Side-chain replacements in a minibinder against a YbjN domain-containing protein

The starting design was a helical minibinder of 92 residues, modelled against a YbjN domain-containing protein from Bacteroidota. Nothing was measured experimentally: all structures and binding outcomes were computed.

Target sequence: MELTQLVYNIEQAIHDLGVDPQTAKGEELGQWFLMRNETSIFIDAWNAEQKSPWNYFIFDTDKSTFQLTIPFCYAPTLKREAFLEELLTVNLNLLYGKFTYNSKDNVVALVYRVPGDAFRHTELGNIVDALLYYAEMAYHVLKDEFQLKRIETEGQ

Starting binder sequence: MSEEEKPKEMRKKARKLLAFANRKLAEIAGDEDGEEIKKRLLRAKARILRIYLRGSDEDVEEEFEKIANVLRDIVKEYGNEEDKEELEEILQ

Modelled complex:
Amino acid sequence: MELTQLVYNIEQAIHDLGVDPQTAKGEELGQWFLMRNETSIFIDAWNAEQKSPWNYFIFDTDKSTFQLTIPFCYAPTLKREAFLEELLTVNLNLLYGKFTYNSKDNVVALVYRVPGDAFRHTELGNIVDALLYYAEMAYHVLKDEFQLKRIETEGQ
Amino acid sequence: MSEEEKPKEMRKKARKLLAFANRKLAEIAGDEDGEEIKKRLLRAKARILRIYLRGSDEDVEEEFEKIANVLRDIVKEYGNEEDKEELEEILQ
Repeated sequence: MELTQLVYNIEQAIHDLGVDPQTAKGEELGQWFLMRNETSIFIDAWNAEQKSPWNYFIFDTDKSTFQLTIPFCYAPTLKREAFLEELLTVNLNLLYGKFTYNSKDNVVALVYRVPGDAFRHTELGNIVDALLYYAEMAYHVLKDEFQLKRIETEGQ
Repeated sequence: MSEEEKPKEMRKKARKLLAFANRKLAEIAGDEDGEEIKKRLLRAKARILRIYLRGSDEDVEEEFEKIANVLRDIVKEYGNEEDKEELEEILQ
């Protein structure tokens, strides 16, 4: 799927959620940001011709990529290895997406990433709702043992 | 500061900017007259979070400067002197 068609499909999906796609546009082409259930949701569209930190692991294709990201928490300073093992275990059970860890910033996020051809605009609501549910349940289960704090509300 | 250490320092400051933005959003929650400042704070917050979600040092310095200028403008228009002092302490 060409990047221009993926962008069109994403904006239709955002509209179907009841959000004006023009107000959801980020600062750069192929970026969107919206709020749902007081949680930040990031949507990205890009192709293999654009330079990306992810090119190293992308299967060689000239097609577009869809990504949806929900920031979750900072990894704890104590018991960090055990926490990350739990997240990997949780990932076995997710229908959509996976927990990811950015070690540069100590940030955990839920990421759903697929080729543009696999993204259906009618599925965005289901994907968003699933990931928000996973974030809430993982936070509920893990917060007390690992003393987690959600990135969304840090400093409040 | 070395070229390699400058992006790392800016990432650490970005976390403080995130906490600052979250506090200001919480302080104005429930203000009917605060819709424009809420919108601008949320957009600044989104830019901060995207630094973390990319996980790359590329363009971090440029993006950090843009975020700093956006927050300075918000605080200049809507903040008090304590907000201005707090922001500049983070950016120092």

The binder's second helix lay across the target's strands, with A46, L49 and L53 against target F42 and R50 paired with target D44. Its first helix ran along target loops, where R11 and R15 formed salt bridges to target D105 and E154. Each step was compared with the reference, the best design up to that point. Replacements and unlabelled residues below belong to the binder.

The first step combined A29K and G34S, at loop positions with no steady target contact. The variant ranked level with the reference. Neither new side chain engaged the target, which probably explained the indifference.

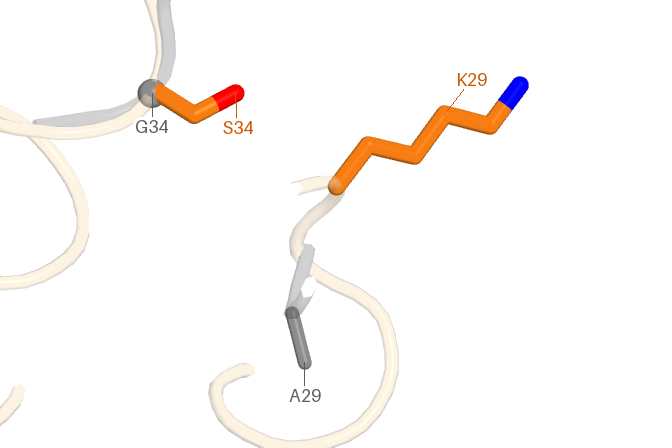
A29K and G34S with the old binder laid onto the new pose, old side chains gray and new ones orange; target residues, blue in close-ups, are too distant to appear. Here and below, any dashes link polar atoms that lie close in one sampled model; the discussion ignores those that don't recur across predictions.

Next came A46T and R54I. A46, in the second helix, packed against target F33 and F42, while R54, in a loop, grazed target Q31. The pair was predicted to bind far worse, and no reliable pose emerged. Branched threonine may have crowded a space suited to alanine, although R54I could also have contributed.

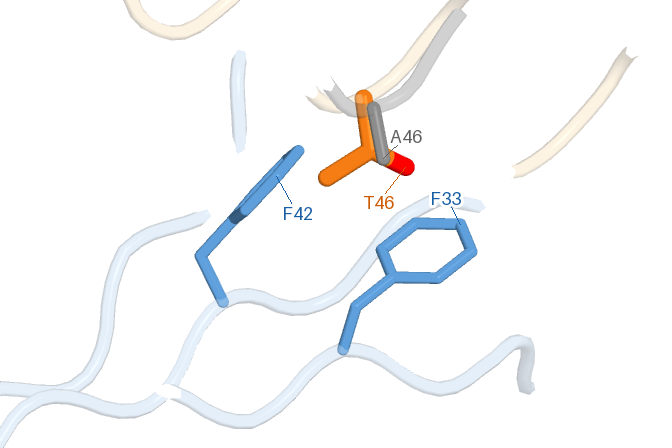
A46T laid onto the earlier design's pose, with target F33 and F42.

L42I and R54G altered a second-helix leucine that brushed target F33 and M35, and the same loop arginine. This variant outperformed the starting design in silico and became the reference. I42 now packed against both target residues, G54 had no steady contact, and L18 settled against target Y74 and I151. Closer nonpolar packing or removal of the arginine may have helped.

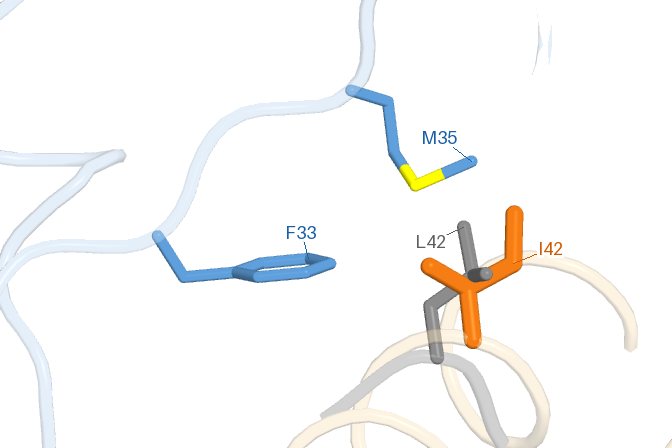
L42I beside target F33 and M35.

A14L was then paired with Y52M. A14, in the first helix, had no steady contact; Y52, in the second, hydrogen-bonded to target Y74 and packed on target Y74, D105, V107 and I151. The change was predicted to stabilize the complex, and both replacements were carried forward. M52 gave up the side-chain hydrogen bond and target I151 but kept the other packing and a backbone hydrogen bond to target N102, while L53 gained target P71. Flexible methionine may have fitted more easily, or L14, still away from the target, may have supported the helix.

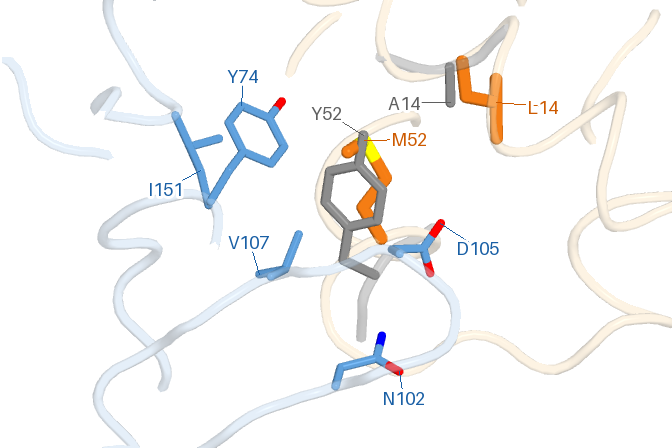
Y52M and A14L, with target Y74, N102, D105, V107 and I151.

R15S and D57P followed. R15 packed on target Y74 and paired with target E154, though near the like charge of target K149; D57, in the third helix, paired with target K104. The variant ranked worse. S15 still touched target Y74, but both salt bridges vanished, a plausible cause of the decline.

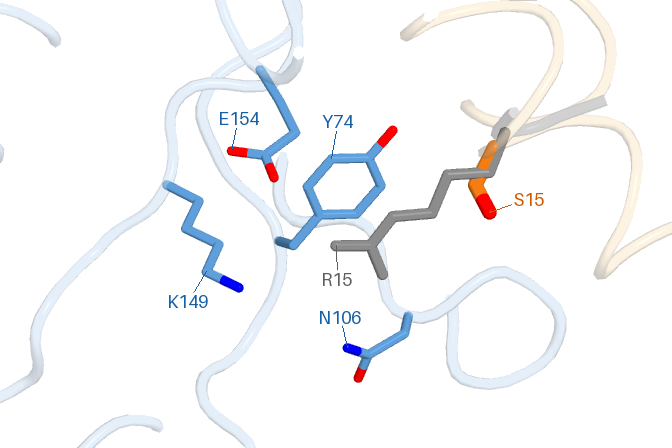
R15S with target Y74, N106, K149 and E154.

L49F and R50V changed neighbours in the second helix. L49 packed on target F42 and P71. R50 lay against target Q31 and F42, hydrogen-bonded to the target backbone at W32 and I43, and paired with target D44. Predicted binding was worse. F49 additionally reached target S40, I151 and E152, but V50 kept only target F42, so the extra packing apparently could not offset the lost polar network.

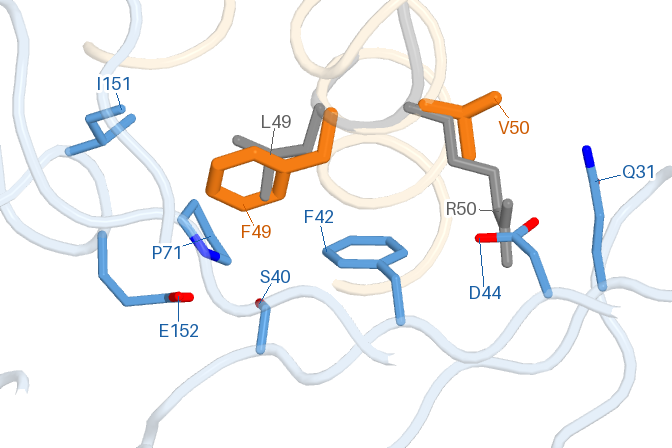
L49F and R50V, with target Q31, S40, F42, D44, P71, I151 and E152.

R43D and G54Q involved lighter contacts: R43, in the second helix, skimmed target T23, K25 and E27, and G54 skimmed target N102. The ranking was essentially unchanged. D43 had no steady contact, Q54 hydrogen-bonded to target Q67, and R50 lost its bond to target I43. Gains and losses may have cancelled.

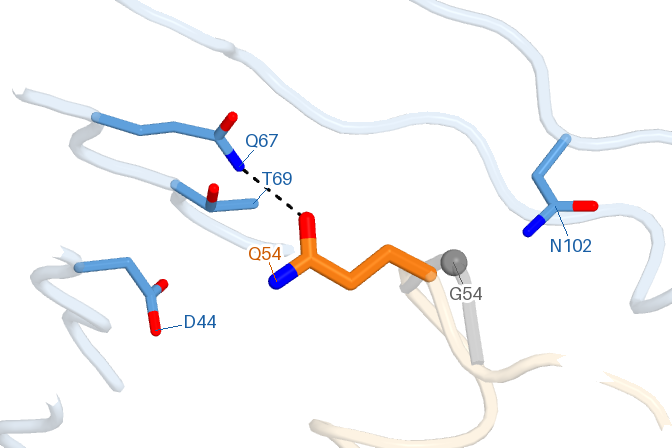
G54Q with target D44, Q67, T69 and N102.

In the first helix, R11E accompanied L18R. R11 packed on target K104 and D105, pairing with the aspartate despite the nearby lysine's positive charge; L18 only grazed target Y74 and I151. The variant underperformed badly in silico and could not be placed with confidence. Glutamate would be expected to repel target D105, and R18 may have brought charge into a largely nonpolar spot.

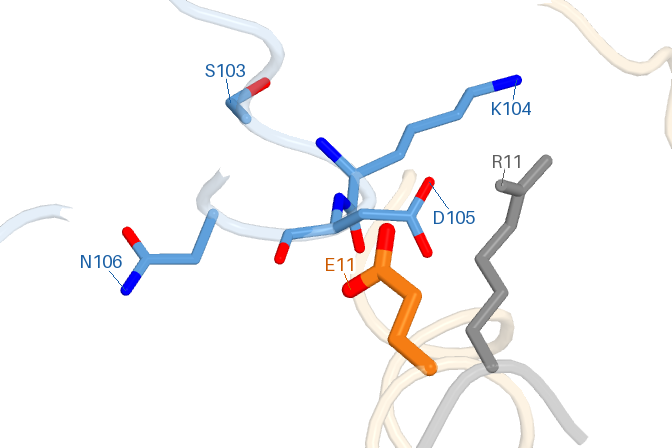
R11E laid onto the earlier design's pose, with target S103, K104, D105 and N106.

R11H and R23G replaced the partner of target D105 and a first-helix arginine in faint contact with target G155 and Q156. Together they were predicted to destabilize the complex. H11 hydrogen-bonded to target D105 without forming a salt bridge, and G23 remained marginal. Mostly neutral histidine was probably a weaker partner, and glycine may have loosened the helix.

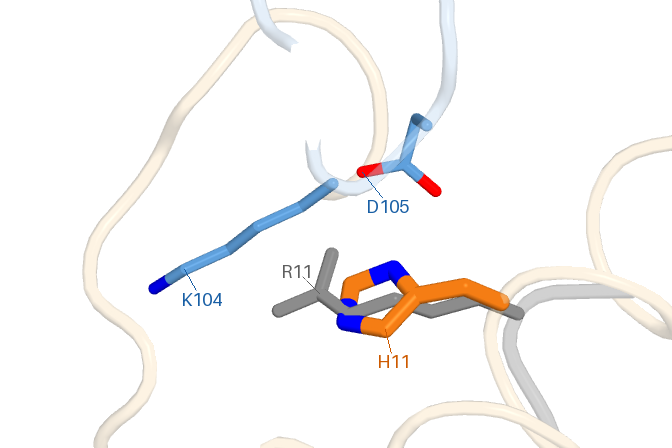
R11H beside target K104 and D105.

R15G and I51L removed the arginine at target Y74 and E154 and altered a second-helix residue that brushed target D105. The result ranked worse. The pose shifted: G15 only skimmed target E154 and G155, L51 had no steady contact, and R11 lost its packing on target K104 and D105. This suggested that R15 helped to position the first helix.

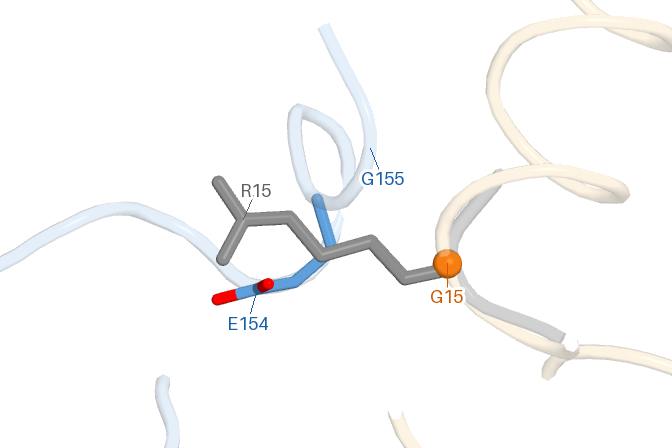
R15G with the old binder laid onto the new pose, showing target E154 and G155.

R15Y was tried with L53A, which shortened the leucine resting on target F42, T69 and P71. This design was predicted to bind worse. Y15 retained target Y74 but not the salt bridge, and A53 hardly reached the strands. Lost charge pairing and an underfilled patch were both plausible causes.

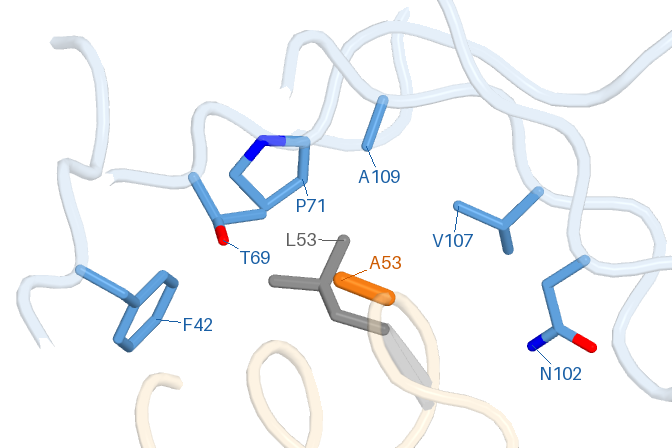
L53A with target F42, T69, P71, N102, V107 and A109.

I51N and L53W changed the light contact with target D105 and enlarged the same leucine. In silico, the variant underperformed. N51 stayed peripheral, W53 packed only on target T69, and M52 lost its hold on target N102 and D105. Tryptophan seemed too bulky to sit where leucine had.

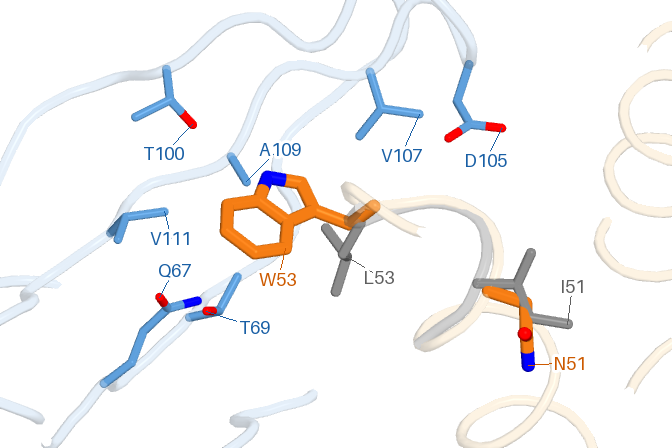
L53W and I51N, with target Q67, T69, T100, D105, V107, A109 and V111.

I42L and L53I swapped isomers at the contacts with target F33 and M35 and with target F42, T69 and P71. Predicted binding was about the same. L42 loosened, whereas I53 kept the leucine's partners. Either isomer appeared acceptable at these positions, which cautioned against crediting the earlier gain to I42 alone.

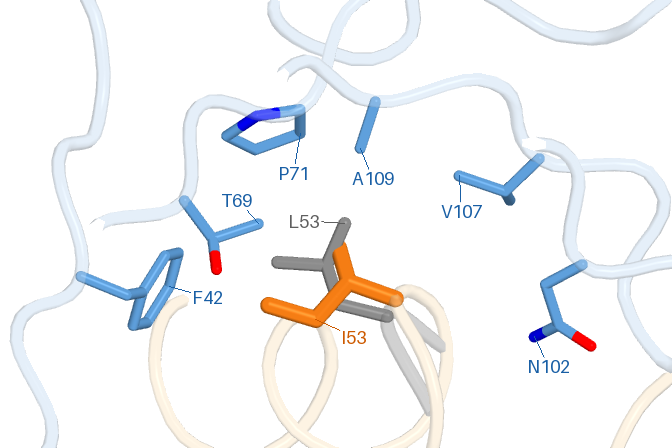
L53I with target F42, T69, P71, N102, V107 and A109.

R11A and M52P replaced the arginine at target K104 and D105 and the methionine at target Y74, N102, D105 and V107. The complex was predicted to be less stable. A11 touched target D105 without charge pairing, and P52 had no steady contact. Proline, which lacks a backbone amide hydrogen, may also have distorted the helix.

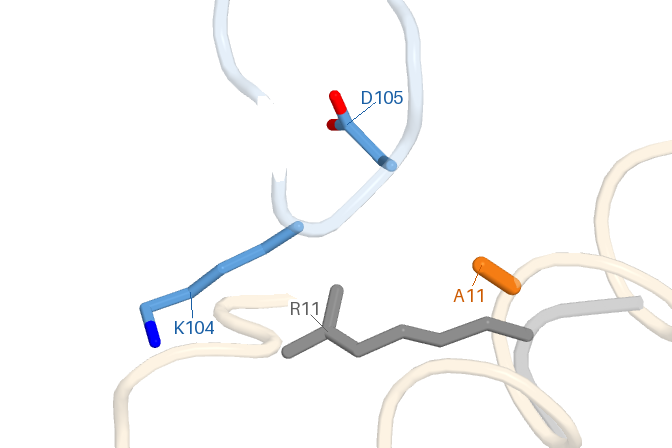
R11A beside target K104 and D105.

R11M and L18I revisited the salt bridge to target D105 and the faint contact with target Y74 and I151. They ranked worse than the reference. M11 packed on target D105, I18 remained marginal, and M52 lost target N102 and D105. A long side chain without charge was apparently insufficient at position 11.

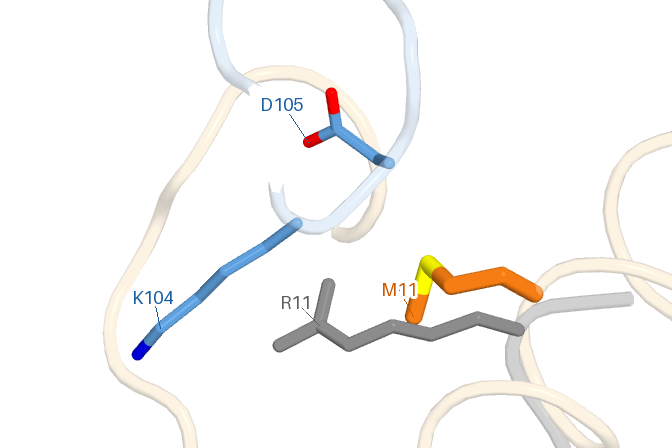
R11M beside target K104 and D105.

G54F and N80T fell in loops, where G54 grazed target N102 and N80 had no steady contact. The variant performed comparably in silico. F54 packed on target F42 and T69 and T80 stayed clear, but R50 lost its hydrogen bonds to the target backbone, perhaps offsetting the new packing.

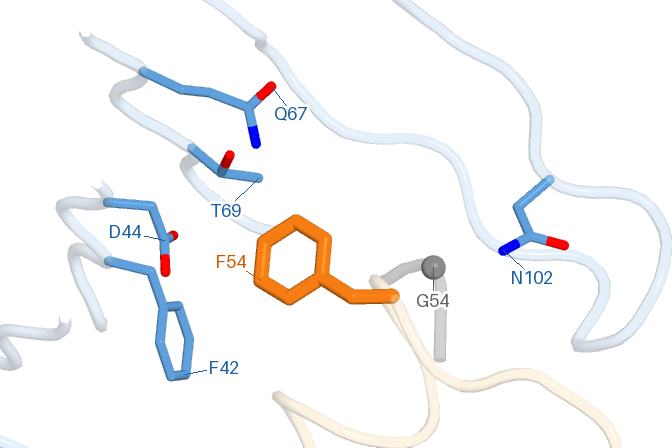
G54F with target F42, D44, Q67, T69 and N102.

R11K and L53I conservatively changed the residues at target K104 and D105 and at target F42, T69 and P71. The combination was predicted to bind worse. K11 preserved the salt bridge but not the packing, while I53 kept its partners and added target V107. Since L53I had been tolerated alongside I42L, lysine was the likelier cause, perhaps because it lacks arginine's broad, flat end.

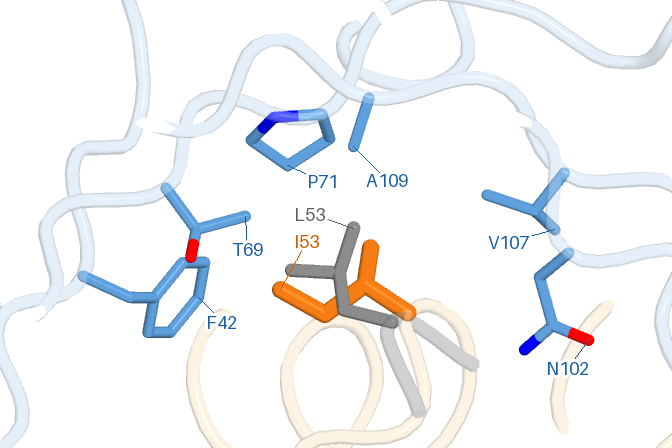
L53I near target F42, T69, P71, N102, V107 and A109.

A46L and R50N enlarged the alanine against target F33 and F42 and shortened the arginine that reached target D44 and the strand backbone. The variant ranked far worse, with no dependable pose. Leucine probably crowded the aromatic rings, and asparagine could not supply a salt bridge, though the effects were not separated.

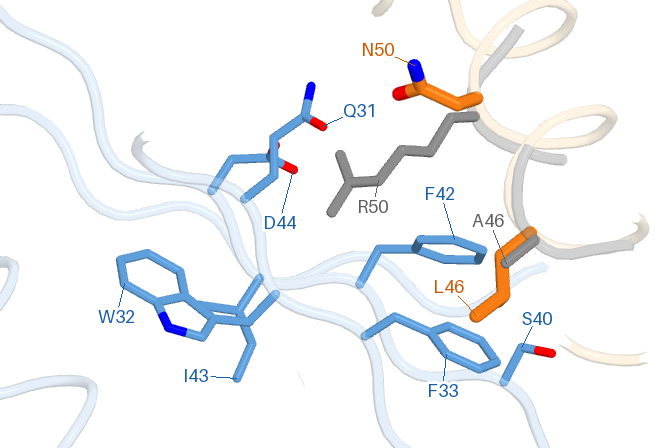
R50N and A46L laid onto the earlier design's pose, with target Q31, W32, F33, S40, F42, I43 and D44.

The best design overall carried A14L, L42I, Y52M and R54G. It ranked far better than the start, and its interface was predicted with confidence.

Final binder sequence: MSEEEKPKEMRKKLRKLLAFANRKLAEIAGDEDGEEIKKRLIRAKARILRIMLGGSDEDVEEEFEKIANVLRDIVKEYGNEEDKEELEEILQ

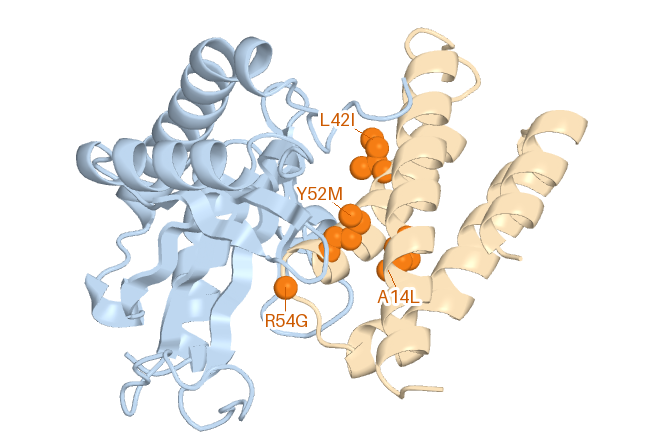
The whole final complex, with the target pale blue, the binder pale orange and side chains differing from the start as orange spheres.

Because replacements came in pairs, preferences at single positions remained inferences. On the target's strands, the predictions favored small alanine at binder position 46 against target F33 and F42, leucine or isoleucine at 42 and 53, and arginine at 50 for target D44 and the nearby backbone. L49 and M52 completed the packing at target P71, Y74 and V107. Along the target's loops, they favored arginines at 11 and 15 for target D105 and E154, in designs that also kept N22 bonded to the target backbone and K45 and D57 paired with target E152 and K104. Binder loop position 54 tolerated glycine, glutamine or phenylalanine. The predictions argued against enlarging position 46, placing alanine or tryptophan at 53 or proline at 52, and giving up the arginines at 11, 15 or 50.